Mutating a minibinder against a Desulfovibrio helix-turn-helix regulator

The target is a helix-turn-helix transcriptional regulator from Desulfovibrio.

Target sequence: MQEKDSLNWAMASVIYEARKAAGLTQVELADFSGLSKPYVSGLERGNINASVFALVRVAEVLKVSPAELMARVEREIAKGPAKPQKETGRPKG

Starting binder sequence: DNDPSAEIAKILAKFLLEQLKEAKKKSKGKYSKKTKKSLKEFEKTFERYYSIAKEKGFSDKDFQ

The two are predicted to dock like this:
Amino acid sequence: MQEKDSLNWAMASVIYEARKAAGLTQVELADFSGLSKPYVSGLERGNINASVFALVRVAEVLKVSPAELMARVEREIAKGPAKPQKETGRPKG
Amino acid sequence: DNDPSAEIAKILAKFLLEQLKEAKKKSKGKYSKKTKKSLKEFEKTFERYYSIAKEKGFSDKDFQ
């Protein structure tokens, strides 16, 4: 669970920054990748565990190789939590 | 050169393994030529992270 949260936040950050660098809106990314706008929005909010099919489509549209996309995610995880975490419940102890 | 820690490599290898298994199950290997190429790139990326995790003491048990 904690591992997936770190992955999802890192993925969100990487996709957001790559989309902004490409000059695309979320709607445009969704349209070009064949994903729904809610799916793209959820990816960028860290709410979705991206499927490899979604990553293939997004990488194509954003012109980032699969290896480079994962390298960016790797580096983002290594930085620690960079985005504000929504008030998702931690287990109460 | 910034190889990831074993912890990060484990996270990414586990993610890629799960998603690649789902992709192969779902389509039974029926992909466009471009999609197949990209999936191979993700498979190579998985192998890199898996190798890093194993070199740093990660065991197959941690993959469960």

All structures and binding changes here are a computational model's predictions, not measurements.

What does E18R do to the starting binder, whose Glu18, in its first helix, only grazes target Lys4?

Result: Predicted affinity is about the same, and the starting sequence remains the working design. Arg18 finds no lasting partner, suggesting a peripheral position. Binder Gln19 gains a hydrogen bond to target Asn49, while binder Lys10 loses its salt bridge to target Glu3.

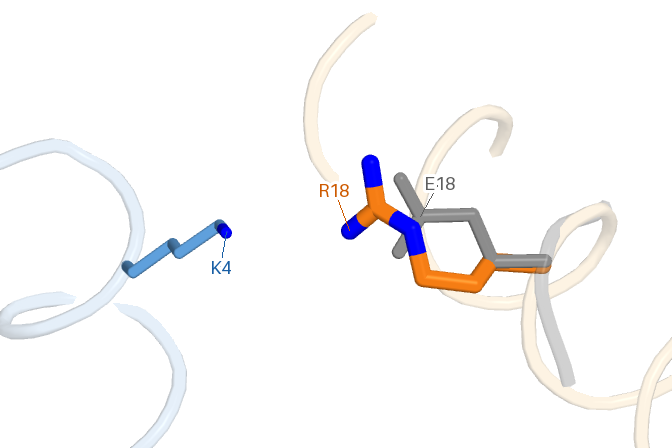
E18R beside target Lys4, with the old side chain gray, the new one orange and the target's residues blue. The close-ups each come from a single predicted structure, whose polar contacts are dashed; the discussion ignores those that don't recur across predictions.

How does F15L/L16F fare? In the binder's first helix, Phe15 lies against target Leu7, Met11, Asn49, Ala50, Leu55 and Met70, and its neighbor Leu16 also touches Met70.

Result: The modelled interface deteriorates sharply, and the mutant cannot be placed reliably. Leucine may underfill the broad site at 15, or phenylalanine may crowd position 16.

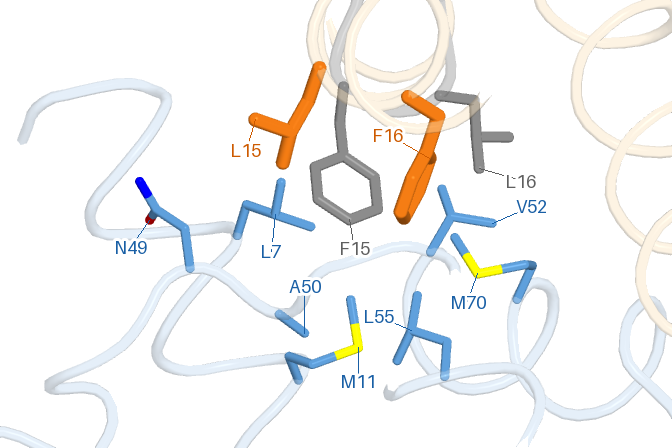
F15L/L16F with target Leu7, Met11, Leu55 and Met70.

What about K10R/L12Q/F42M? Binder Lys10 pairs with target Glu3, and binder Leu12 touches target Glu74 and Ile77. Phe42, in the binder's second helix, meets target Val52, Leu55, Val56, Pro66 and Met70.

Result: Predicted affinity falls. Arg10 keeps the salt bridge, and Met42 keeps every partner but Val56. Gln12 leaves Ile77 and hydrogen-bonds to the Met70 backbone, which may not repay the cost of burying a polar group.

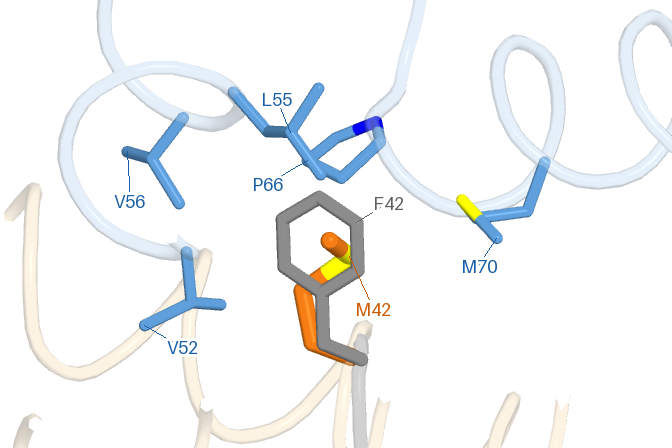
F42M among target Val52, Leu55, Val56, Pro66 and Met70.

Does L16I matter, where binder Leu16 rests on target Met70?

Result: The mutation is predicted to weaken binding. Ile16 still reaches Met70, but binder Phe15 loses target Ala50, and binder Lys34 loses its salt bridge to target Glu60. Isoleucine branches closer to the backbone, which may shift how the helix sits.

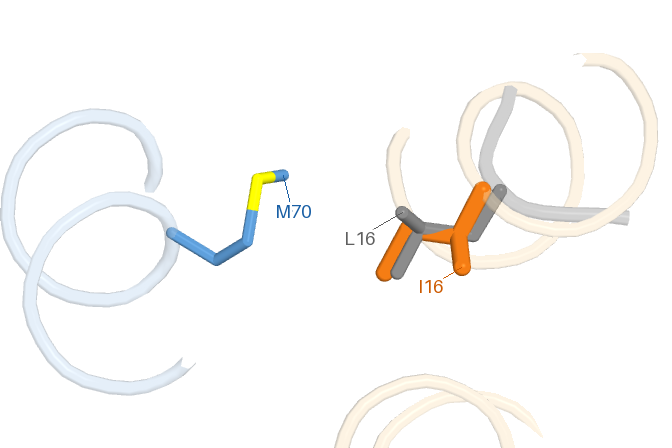
L16I next to target Met70.

What follows from P4N/L39W? Pro4, early in the binder's first helix, touches target Glu74, and Leu39, in its second, touches target Val52.

Result: The pair is expected to reduce affinity. Neither new residue holds a contact, and the salt bridges from binder Lys10 and Arg48 to target Glu3 and Glu74 disappear. Tryptophan may be too bulky for leucine's place.

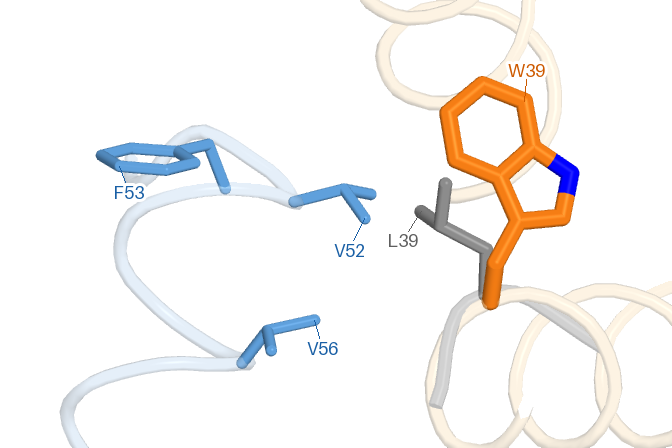
L39W near target Val52, Phe53 and Val56.

And L39D alone, replacing the same binder leucine against target Val52?

Result: Predicted affinity falls steeply, with no dependable binding arrangement. The likely cause is a negative charge on a nonpolar surface, where it would shed water without gaining a partner.

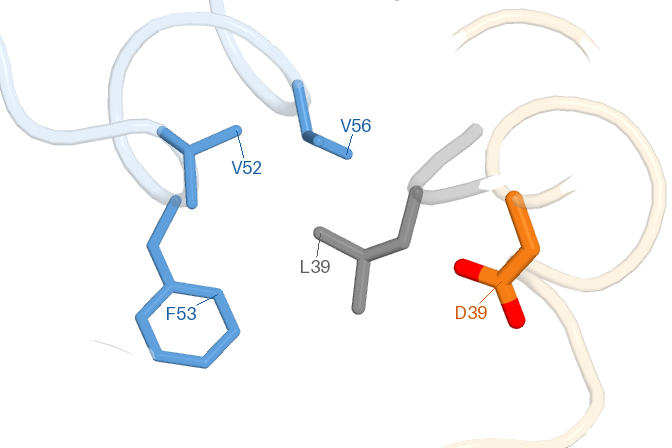
L39D overlaid on the working design's pose, with target Val52, Phe53 and Val56.

How does A23R/E41Y/F42M compare? Binder Ala23 touches target Phe53, binder Glu41 touches target Pro66, and binder Phe42 covers the hydrophobic patch around target Leu55.

Result: This mutant is predicted to be very harmful to binding, and its position on the target is uncertain. Arginine may not fit where alanine did, though the three effects cannot be separated.

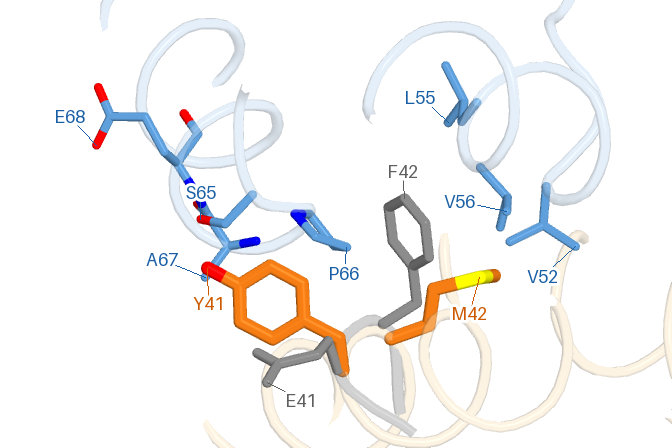
E41Y/F42M overlaid on the working design's pose, with target Val52, Leu55, Val56, Pro66 and Ala67.

What does T35Y do, given that Thr35, in the binder's second helix, leans on target Phe53?

Result: It is predicted to be harmless but brings no clear gain, so it is not kept. Tyr35 touches target Phe53 and Val56, while binder Ala23 loses Phe53 and binder Phe42 loses target Val52. The larger ring seems to trade one contact for others.

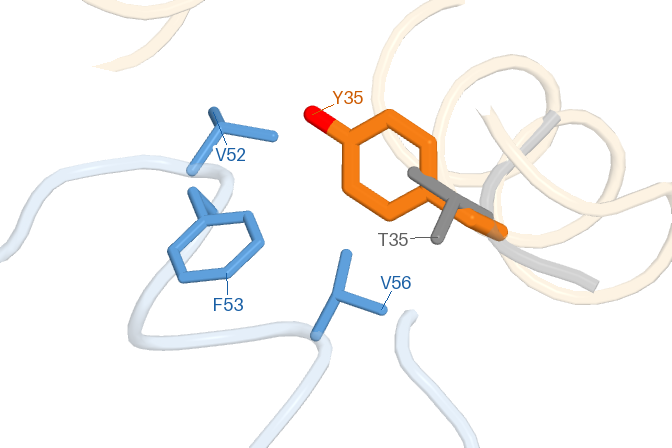
T35Y with target Val52, Phe53 and Val56.

What happens with L12F/K34F? Binder Leu12 lies on target Glu74 and Ile77, and binder Lys34 forms a salt bridge with target Glu60.

Result: The modelled interface deteriorates badly, leaving no trustworthy placement. Phe34 cannot form the salt bridge, and a rigid ring at 12 may crowd the target helix.

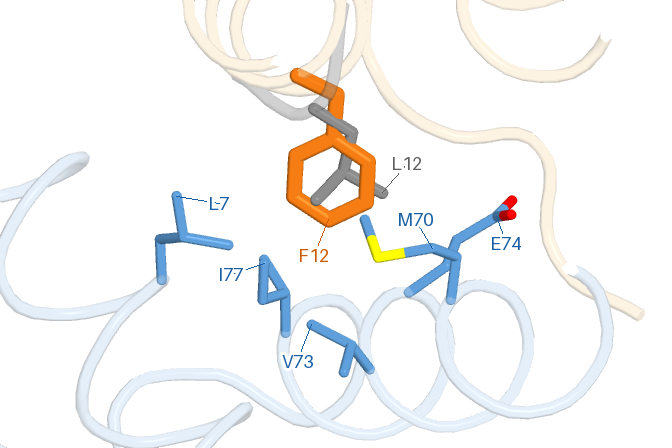
L12F among target Leu7, Met70, Val73, Glu74 and Ile77.

How does K10R/F15Y/E18K fare? Along the binder's first helix, Lys10 pairs with target Glu3, Phe15 fills the site between target Leu7, Ala50 and Met70, and Glu18 brushes target Lys4.

Result: Predicted affinity rises, and this becomes the working design. Tyr15 keeps the ring's contacts and adds a hydrogen bond to the Ala50 backbone. Arg10 retains the salt bridge, Lys18 skims target Asn49, and binder Gln19 hydrogen-bonds to Asn49. The tyrosine hydroxyl is a plausible contributor, but no mutant tests it alone.

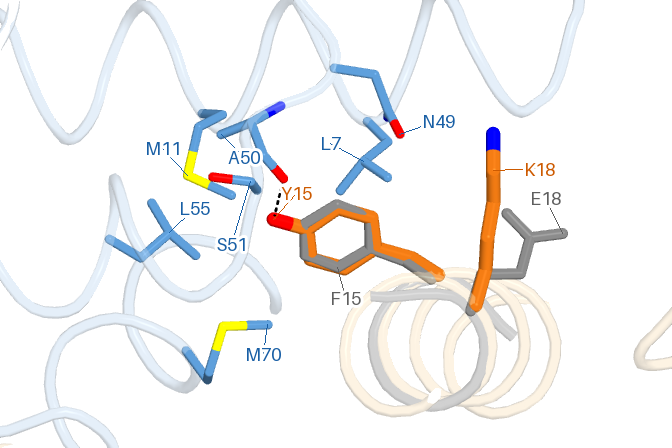
F15Y/E18K with target Leu7, Met11, Asn49, Ala50 and Met70.

What about I8E/R10N/E41I? Binder Ile8 rests on target Glu74, Ile77 and Ala78, binder Arg10 pairs with target Glu3, and binder Glu41 touches target Pro66.

Result: Together they are predicted to weaken binding. Ile41 adds target Ala67, but Asn10 loses the salt bridge and Glu8 leaves Glu74, perhaps through charge repulsion. Binder Tyr15 and Phe42 also lose target Met70 and Val56, respectively.

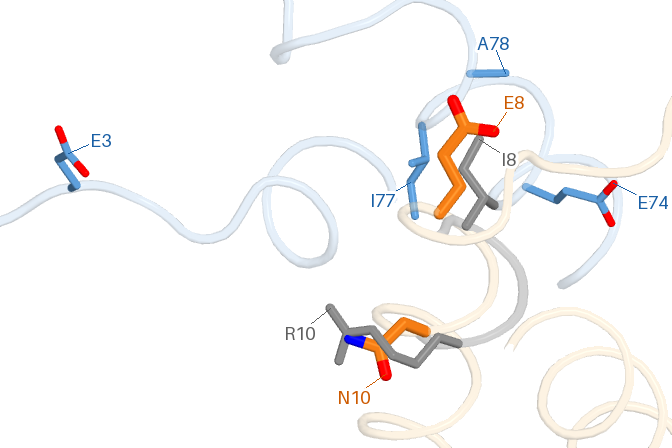
I8E/R10N with target Glu3, Glu74, Ile77 and Ala78.

What does P4K do, where binder Pro4 sits against target Glu74?

Result: The modelled interface improves, and Lys4 joins the working design. It lies against target Ala78 and hydrogen-bonds to its backbone, although binder Arg48 loses its salt bridge to Glu74. A long, positive side chain probably suits the exposed carbonyls at the end of this target helix.

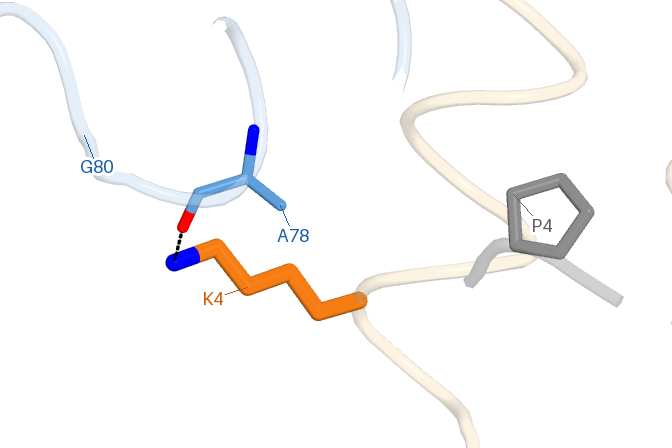
P4K near target Ala78 and Gly80, with the earlier binder overlaid on the new pose.

How does K4H/F42W/Y49H compare? Binder Lys4 holds target Ala78, binder Phe42 covers the patch around target Leu55, and binder Tyr49 hydrogen-bonds to target Glu74.

Result: It is expected to reduce affinity greatly. His4 and His49 lose those hydrogen bonds, perhaps for lack of reach. Trp42 exchanges target Val56 for Leu69, and binder Tyr15 slips off target Met70.

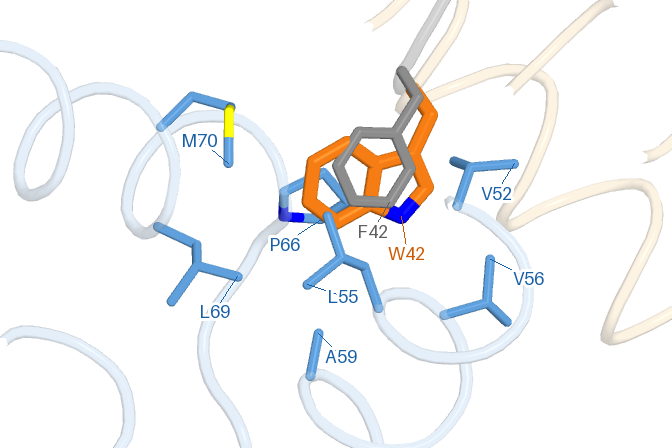
F42W among target Val52, Leu55, Val56, Pro66, Leu69 and Met70.

What follows from I8V/L20R/L39D? Binder Ile8 touches target Glu74, Ile77 and Ala78, while binder Leu20 and Leu39 both meet target Val52.

Result: Predicted affinity falls a long way, and no reliable complex emerges. L39D was already very damaging alone, and another charge beside Val52 probably suits that surface no better.

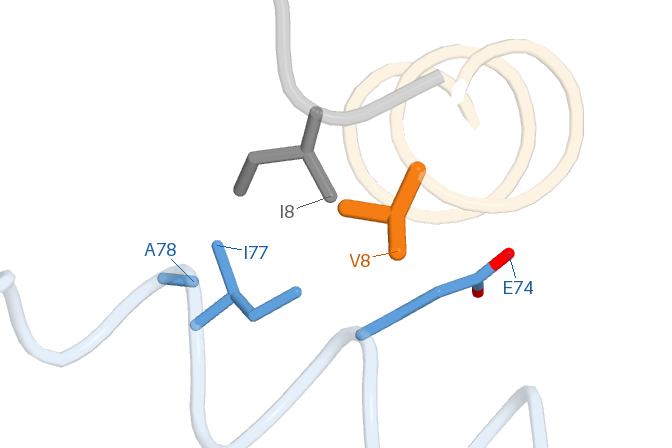
I8V beside target Glu74, Ile77 and Ala78.

What does K14L/A23G do? In the working design, Lys14 forms a salt bridge with target Glu3, and Ala23 lightly brushes target Val52.

Result: The pair is predicted to weaken binding severely. Leu14 holds no contact, Gly23 only grazes target Phe53, and binder Lys34 loses its salt bridge to target Glu60. Beyond the lost charge pairs, glycine may loosen the binder's first helix.

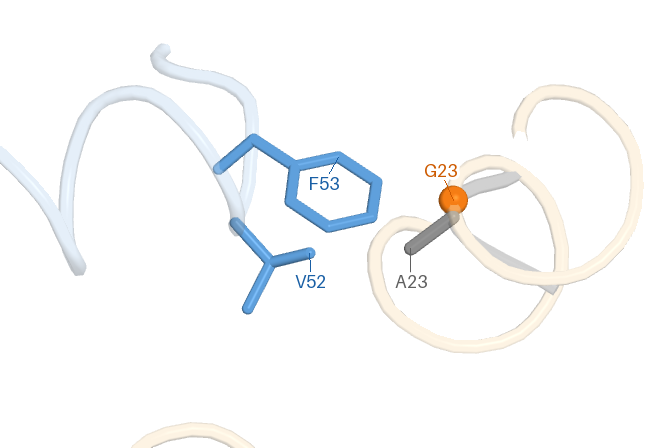
A23G near target Val52 and Phe53.

And L20E/F42W/Y49G? Binder Leu20 touches target Val52, binder Phe42 covers the adjoining hydrophobic patch, and binder Tyr49 hydrogen-bonds to target Glu74.

Result: The modelled interface deteriorates drastically, and the binder has no convincing placement. A charge beside Val52, extra bulk at 42 and removal of the tyrosine side chain could all contribute.

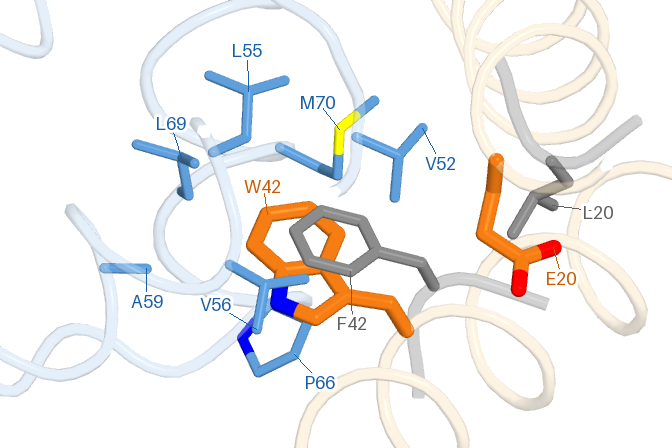
L20E/F42W with target Val52, Leu55, Val56, Pro66 and Met70.

What happens with Y31L/F42L? Tyr31, in the binder's loop, has no stable target contact in the working design, while binder Phe42 meets target Val52, Leu55, Val56, Pro66 and Met70.

Result: The pair is expected to enhance affinity and is carried forward. Leu31 settles against target Phe53, Leu42 keeps Val52, Leu55 and Pro66, and binder Glu41 shifts from Pro66 to target Ala67. The gain may come from the loop contact, an easier fit at 42, or both.

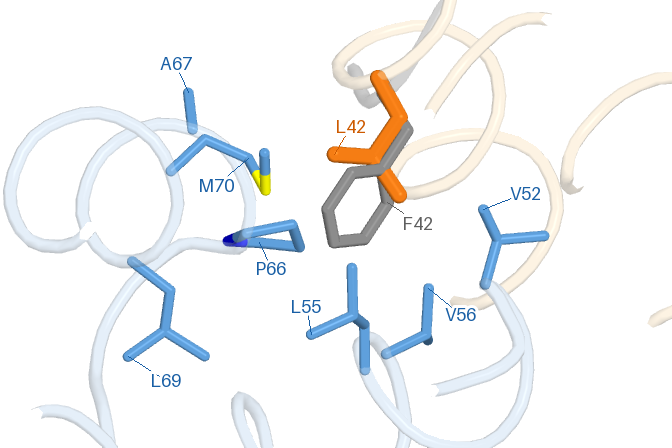
F42L among target Val52, Leu55, Val56, Pro66, Ala67 and Met70.

How does L12I/L16A/E41A fare? Binder Leu12 touches target Met70 and Glu74, binder Leu16 also touches Met70, and binder Glu41 meets target Ala67.

Result: Predicted affinity falls sharply. Ile12 adds target Ile77, and binder Leu39 and Leu42 reach target Val56, but neither alanine holds a contact and binder Tyr15 loses Met70. Uncovering Met70 probably outweighs the additions.

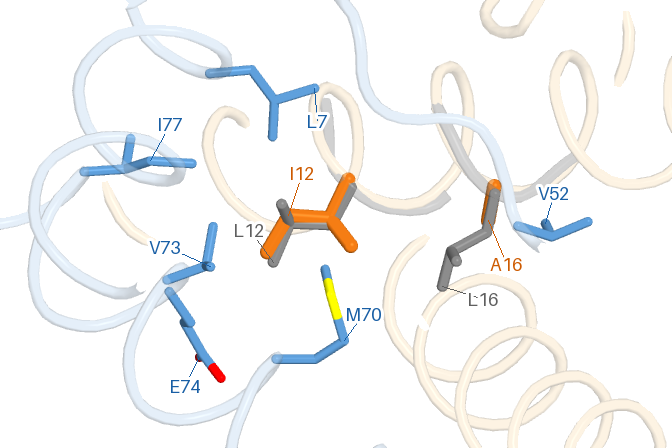
L12I/L16A with target Leu7, Val52, Met70, Glu74 and Ile77.

What does S27V/L31F do, when the binder's loop residues Ser27 and Leu31 both rest on target Phe53?

Result: This mutant is predicted to be harmful to binding. Phe31 still touches Phe53, but Val27 does not. The loop may accommodate the larger side chains poorly.

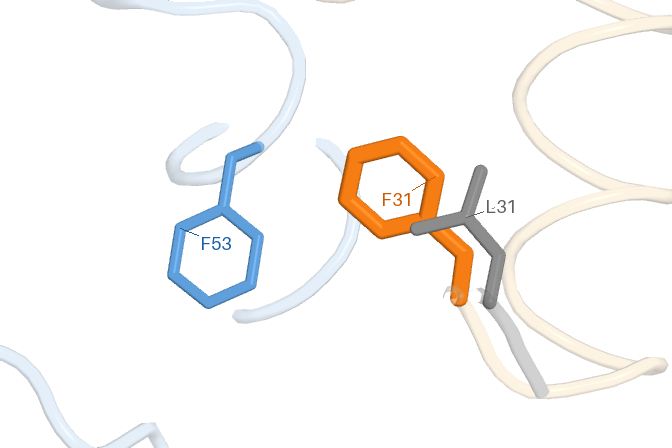
L31F beside target Phe53.

Which design is best overall? It is the working design carrying P4K/K10R/F15Y/E18K/Y31L/F42L, whose modelled interface is confidently predicted and far better than the starting one.

Final sequence: DNDKSAEIARILAKYLLKQLKEAKKKSKGKLSKKTKKSLKELEKTFERYYSIAKEKGFSDKDFQ

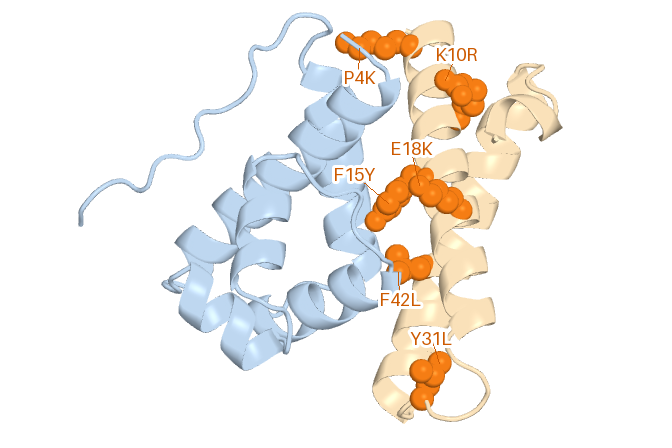
The final complex, with the target pale blue, the binder pale orange and the side chains that differ from the start as orange spheres.

What does this target want from a binder? The predictions favor a hydrophobic center with closely fitted side chains. Binder Tyr15 fills the site around target Leu7, Met11 and Met70 and hydrogen-bonds to the target's Ala50 backbone. Binder leucines at 12 and 16 cover Met70, those at 20, 39 and 42 surround target Val52, and Leu31 joins the small binder residues Ala23 and Ser27 against target Phe53.

At the edges, the predictions favor long side chains with polar tips: binder Lys4 at the backbone of target Ala78, positive residues at 10 and 14 for target Glu3, and binder Tyr49 for target Glu74. Binder positions 18 and 35 appear more tolerant.

They disfavor charge beside target Val52, isoleucine or alanine at binder position 16, and loss of the salt bridges to target Glu3. Mutants with tryptophan at 39 or 42 also lose predicted affinity. Many of these preferences rest on combined mutations, so the firmest are those tested singly: lysine over proline at 4, leucine over isoleucine at 16, and leucine over aspartate at 39.